User: Which surface of this bacterial RidA family protein does the nanobody cover?

Target: MDAITRYEIHEGWAHAGMVAAGGLVFVSYCVGRTTGTTTEQVHGALDTLEARLATIGLSLTHVVQVDALFADIWEIPAMEAVFRERFTAGYPARKSIQTAFAHEGLRFQLDAVAHRGVAAP

Starting nanobody: QVQLVETGGGLVQPGGSLRLSCTASGFSLLLYWMNWVRQAPGKGLEWLSLISGLRGSTSYADSVKGRFTISRDNAKNTLYLQMNSLQPDDTAVYFCARASPYGPADTIEFLEHWGQGTQVTVSS

A model of the two together, with the target as the first chain:
Amino acid sequence: MDAITRYEIHEGWAHAGMVAAGGLVFVSYCVGRTTGTTTEQVHGALDTLEARLATIGLSLTHVVQVDALFADIWEIPAMEAVFRERFTAGYPARKSIQTAFAHEGLRFQLDAVAHRGVAAP
Amino acid sequence: QVQLVETGGGLVQPGGSLRLSCTASGFSLLLYWMNWVRQAPGKGLEWLSLISGLRGSTSYADSVKGRFTISRDNAKNTLYLQMNSLQPDDTAVYFCARASPYGPADTIEFLEHWGQGTQVTVSS
């Protein structure tokens, strides 16, 4: 029987914060603060991602995919500068899209997939 | 069990300083965005400051920027708010609160665990 583990379940929003299946961990959307520049908000979203992964013994080094969502798609280079700083063991696969957000002031949001395995040296 | 306990409030004269403490139990401060919020007499809640989990990035409301400093001691699992240049309109009950991971970290509606608060009174 395949083991599916759901973490951080919120019944009122029909939402799990993370779902683990088959060696993969699917991390629901991550946001930081609603203020500051896109660069600051990218750091904030990664801070949230990193903290959530840490609750199950993982880190940014386990991230294999990121969907990056922007208020202004022309700010992709700002995100890339942050990614060069924060992803030190290799870059995740990435999709970048422009979208509207549910919270006033947000400029950036992400979701991610991590793998429990160790990254190859 | 998650608990947050604020201490360090009291009476201080205008221009004075206080340091508030918030000791967390049942969870690690490193894994959550943590906030300070205050409520002045007869007023609503006012968000003051936040600090991110592992990285420790900080942000402040304009009303306190330059006068208040959020920090933490990870070994003691304790959050701090250093308050300088206090004025009578800083009089309030001060709360620390843990942000929900399911919303923006600096939005009061998404603060899920609160301490009981500590009173700060700024008066001659």

Expert: It covers a helix carrying target Asp47, Thr48 and Arg52, the loop around Gly32 to Thr34, and a ring-rich patch including His10, Trp13 and His15. The binder's CDR2 lies mostly along the helix, its Trp33 sits between helix and loop, and CDR3 reaches the loop and the patch. All structures and binding outcomes here come from computation, not experiment. Numbering is sequential along each chain, with no antibody scheme.

User: What happens with Leu31Glu and Phe110Trp in the binder?

Expert: Together they are predicted to destabilize the complex greatly. In CDR1, Leu31 only grazes the target helix, while Glu31 rests against its Thr55. In CDR3, either ring at 110 meets target Trp13 and His103. Elsewhere, binder Trp33 gains contact with target Asp47, and binder Tyr102 loses target Trp13. The larger ring may disturb that patch, but neither substitution can be blamed alone.

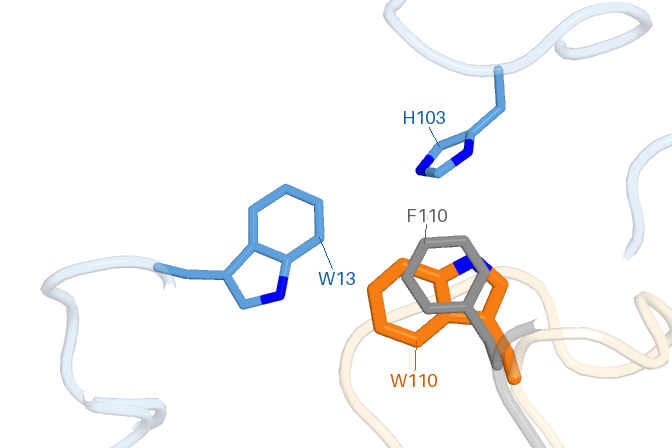
Phe110Trp beside target Trp13 and His103, with the old side chain gray, the new one orange and target residues blue. Throughout, dashed lines are the polar contacts of just the one model drawn; some don't hold up in repeat predictions, and the text doesn't count them.

User: And Asp106Pro?

Expert: A large predicted loss. Asp106 in CDR3 lies against target Arg33 and Thr34, hydrogen bonding to the latter's side chain and backbone. The variant has no reliable placement, but proline cannot supply those bonds and may also distort the loop.

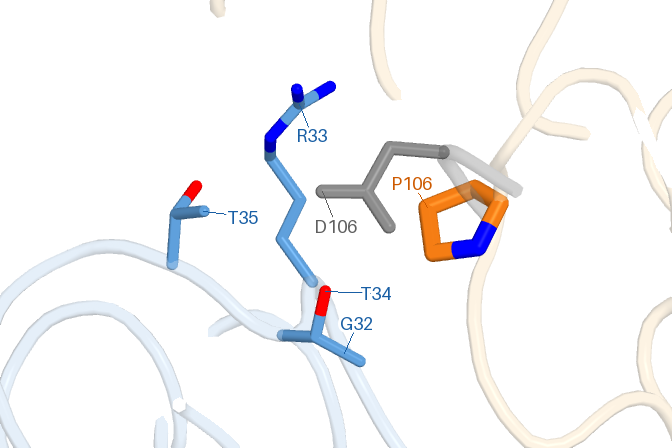
Asp106Pro beside target Gly32, Arg33, Thr34 and Thr35.

User: How about Trp33Lys with Gly103Tyr?

Expert: This pair is predicted to destabilize the complex severely. Binder Trp33 covers target Gly32 and Gly44 and hydrogen bonds to Thr48, while binder Gly103 just brushes target Tyr29 and Val31. The new contacts are too uncertain to describe. Losing a flat ring over the glycines or crowding CDR3 could each be responsible.

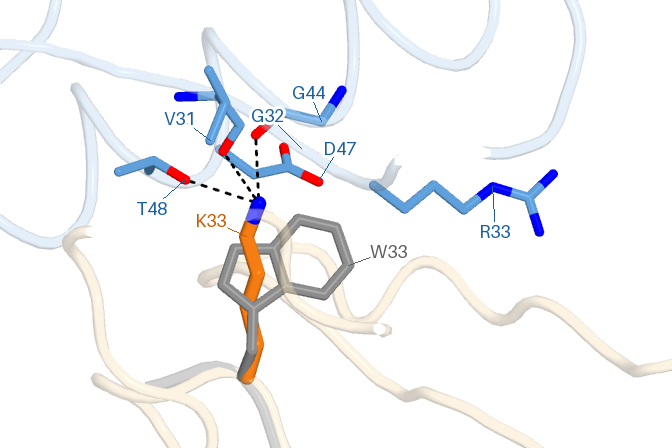
Trp33Lys among target residues including Gly32, Gly44 and Thr48.

User: What does Tyr102His do?

Expert: It is predicted to stabilize the complex, and this variant becomes the parent for further substitutions. Both CDR3 residues touch target Glu8, His10, Trp13 and His15, with a backbone hydrogen bond to Tyr29. Histidine gives up target Gly17 but adds hydrogen bonds to His15 and the Glu8 backbone. Binder Pro101 also gains contact with target Glu8 and a backbone bond to Arg52. The shorter side chain may simply fit better.

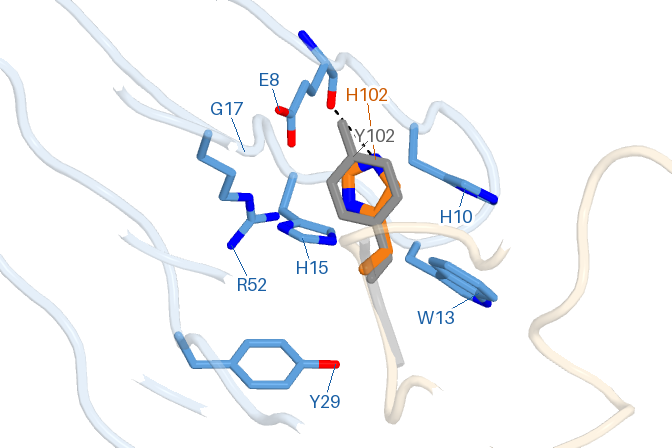
Tyr102His with target residues including Glu8, His10, Trp13 and His15.

User: What about His102Phe?

Expert: The prediction is essentially unchanged, so histidine stays. Phenylalanine keeps the packing and regains target Gly17, but lacks the side-chain hydrogen bonds, and binder Pro101 loses target Glu8. Those bonds therefore seem dispensable, and a ring without tyrosine's hydroxyl may be what matters.

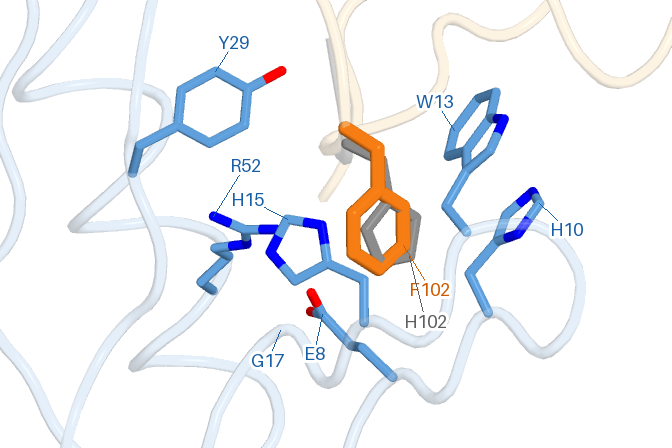
His102Phe with target residues including Glu8, Trp13, His15 and Gly17.

User: How does Ala105Leu fare?

Expert: It brings a large predicted loss. Either residue in this CDR3 position touches target Gly32 and forms a backbone-to-backbone hydrogen bond with it. However, binder Trp33 trades target Gly32 and Thr48 for Arg33 and Asp47, and binder Ser52 loses its bond to Asp47. Leucine's bulk probably displaces its neighbors.

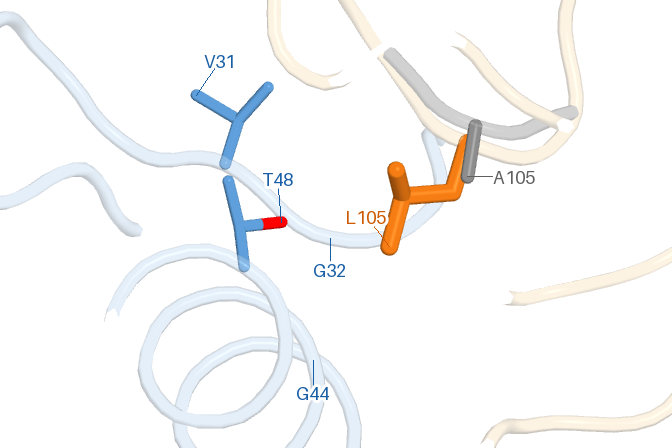
Ala105Leu near target Val31, Gly32, Gly44 and Thr48.

User: And Leu31Lys?

Expert: That is predicted to destabilize the complex. Leu31 touches target Thr55 in this parent, and lysine reaches both Ala54 and Thr55, so the contacts do not explain the loss.

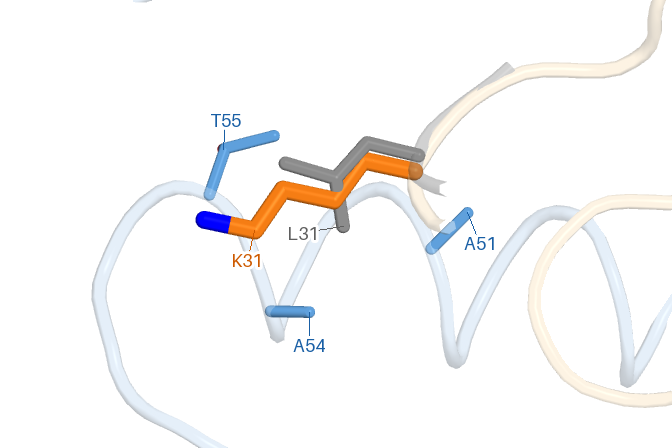
Leu31Lys beside target Ala51, Ala54 and Thr55.

User: What comes of Arg55Asn?

Expert: A predicted loss. Arg55 in CDR2 lies against target His43 and forms a salt bridge with Asp47, though it is near the like-charged target Arg86. Asparagine hydrogen bonds to target Asp47 and Glu50 instead, and binder Pro101 stops packing against target Arg52. Neutral hydrogen bonds apparently do not replace the charge pair and longer reach.

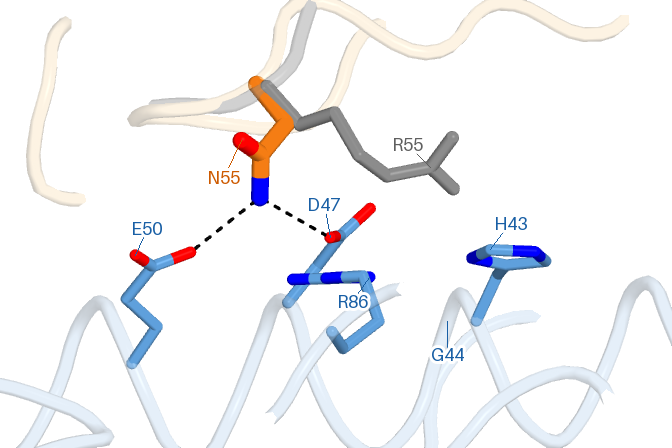
Arg55Asn with target His43, Gly44, Asp47, Glu50 and Arg86.

User: What about Ser59Leu?

Expert: Predicted stability stays about level, and the parent keeps serine. In CDR2, a hydrogen bond to target Arg33 gives way to packing against the same residue, which looks like an even trade.

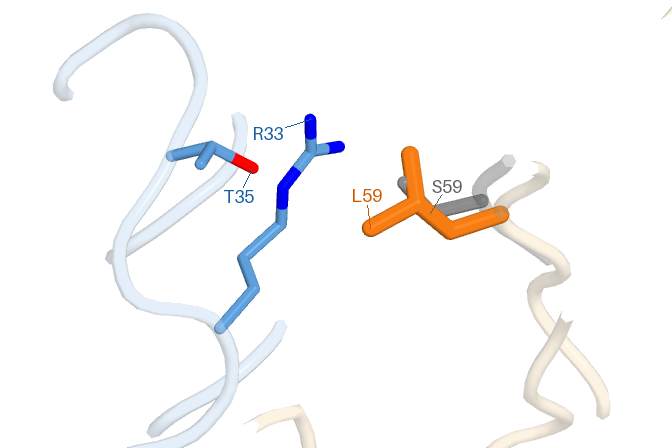
Ser59Leu beside target Arg33 and Thr35.

User: And Arg55Ala together with Pro101Gln?

Expert: The combination is predicted to destabilize the complex. Ala55 hardly reaches target Asp47, losing the salt bridge and the His43 contact. Gln101 keeps target Glu8 and the backbone bond to Arg52, but no longer packs against that arginine. Binder Ser57 gains a hydrogen bond to target Asp47, and binder Leu31 meets target Ala54. The missing salt bridge is a plausible cause, as with Arg55Asn, though glutamine may contribute.

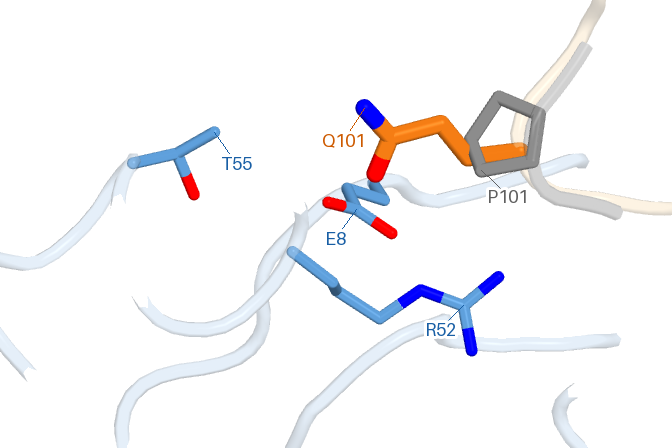
Pro101Gln near target Glu8, Arg52 and Thr55.

User: How does His102Arg compare?

Expert: It comes out as a predicted loss. Arginine hydrogen bonds to the backbones of target Glu8 and Ile9, but packs only against His10, and the Trp13, His15 and Tyr29 contacts disappear. Binder Pro101 also loses target Glu8. This again suggests that the patch prefers a compact ring.

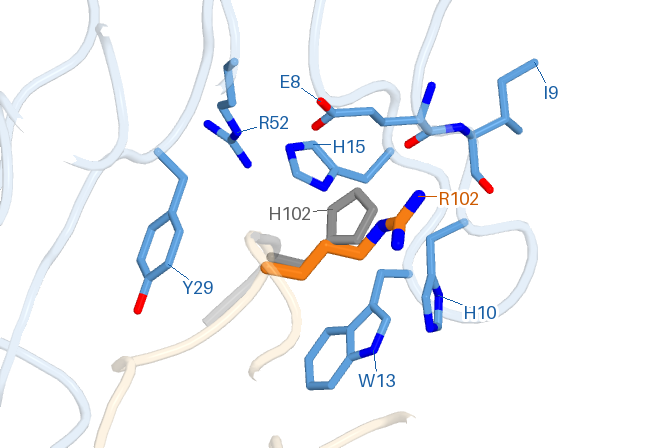
His102Arg with target residues including Glu8, Ile9, His10 and Trp13.

User: What does Ser28Pro do?

Expert: It makes no appreciable predicted difference and is not kept. Neither residue at this CDR1 position holds a consistent contact with the target, although binder Pro101 loses its packing against target Arg52.

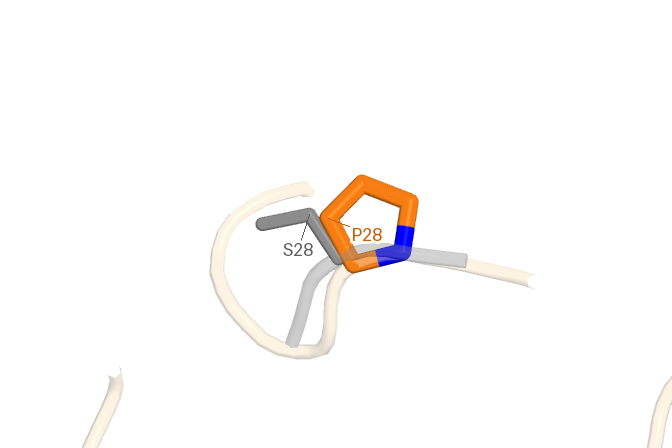
Ser28Pro, with no target residue close enough to be drawn.

User: And Ser52Arg?

Expert: The predicted loss is large. Ser52 in CDR2 sits against target Asp47 and hydrogen bonds to it. The variant cannot be positioned with confidence. Although arginine complements aspartate in charge, there is probably too little room for it here.

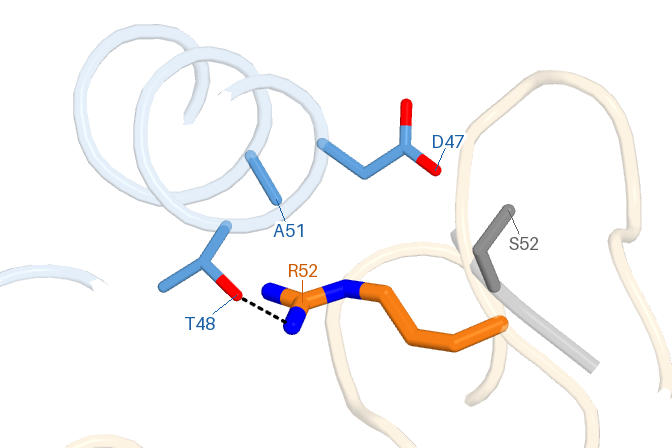
Ser52Arg beside target Asp47, Thr48 and Ala51.

User: What about Leu29Ile with Leu111Phe?

Expert: They give a predicted gain, and both pass into the new parent. Neither position, 29 in CDR1 or 111 in CDR3, makes a lasting target contact before or after. Binder Ser59 adds packing against target Arg33. An indirect effect on loop shape is possible, but the contribution of each substitution is unknown.

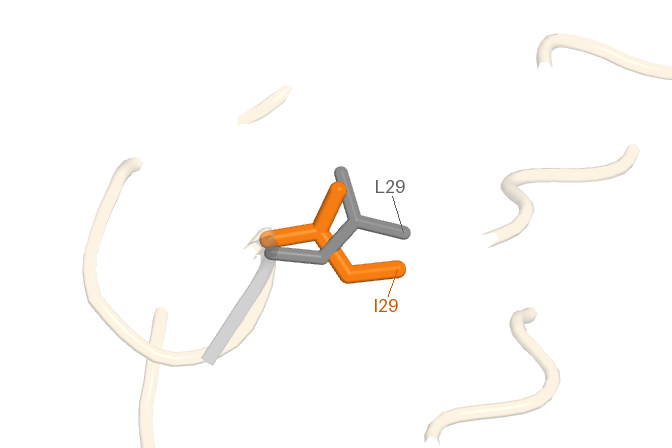
Leu29Ile, with no target residue near enough to show.

User: How do Ser52Thr and Leu54Phe fare?

Expert: They are predicted to destabilize the complex sharply. Thr52 loses serine's hydrogen bond and scarcely meets target Asp47, while Phe54 keeps leucine's contact with target Glu50 and adds Ala54. Binder Arg55 shifts from target His43 to Arg86, binder Trp33 loses its bond to target Thr48, and binder Ser59 loses its packing against target Arg33. Added bulk at either position may unseat CDR2 from the helix.

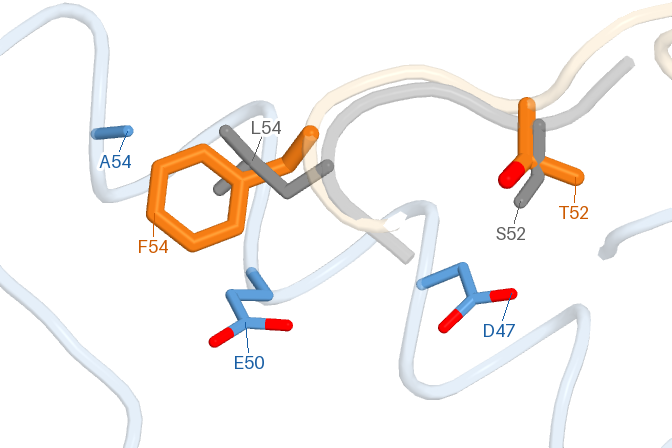
Ser52Thr and Leu54Phe beside target Asp47, Glu50 and Ala54.

User: And Gly53Pro?

Expert: This substitution is predicted to stabilize the complex and is kept. Gly53 has no persistent target contact, whereas proline rests against target Asp47 and Ala51. It probably fills space beside the helix and may also stiffen CDR2.

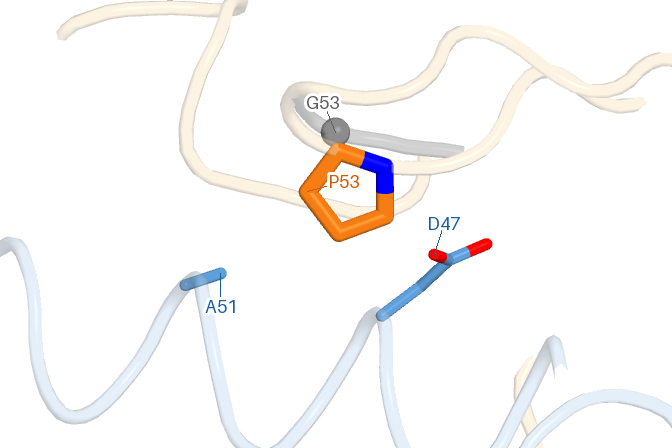
Gly53Pro beside target Asp47 and Ala51.

User: Which variant is best overall?

Expert: The one carrying Leu29Ile, Gly53Pro, Tyr102His and Leu111Phe. It shows a large predicted gain over the start, with a confidently modeled interface.

Its sequence: QVQLVETGGGLVQPGGSLRLSCTASGFSILLYWMNWVRQAPGKGLEWLSLISPLRGSTSYADSVKGRFTISRDNAKNTLYLQMNSLQPDDTAVYFCARASPHGPADTIEFFEHWGQGTQVTVSS

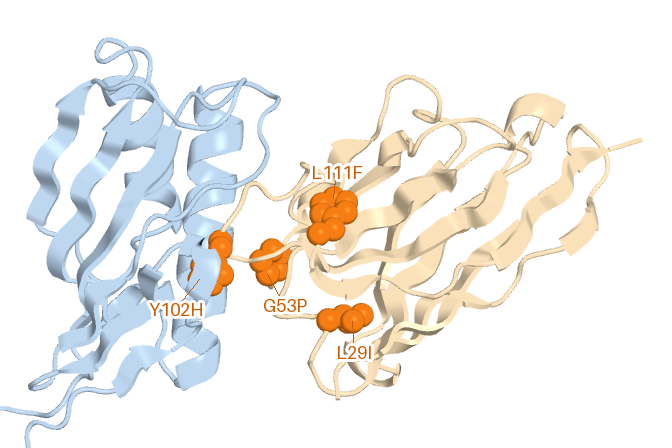
The whole final complex, with the target pale blue, the binder pale orange and side chains that differ from the start as orange spheres.

User: What does this target want from a binder?

Expert: Along the helix, the predictions favor surrounding target Asp47 with a small hydrogen-bonding serine at binder position 52, proline at 53 and a salt-bridging arginine at 55. At the target's Gly32 to Thr34 loop, they favor a small binder Ala105 and a hydrogen-bonding Asp106, alongside the flat ring of Trp33, whose role is not tested alone. The ring-rich patch is predicted to suit histidine or phenylalanine at binder position 102, with Phe110 also covering target Trp13. Binder Ile29 and Phe111 are supported only as a pair.

The predictions argue against bulk at binder positions 52 and 105, proline at 106, lysine at 31, tyrosine or arginine at 102, and giving up the arginine at 55.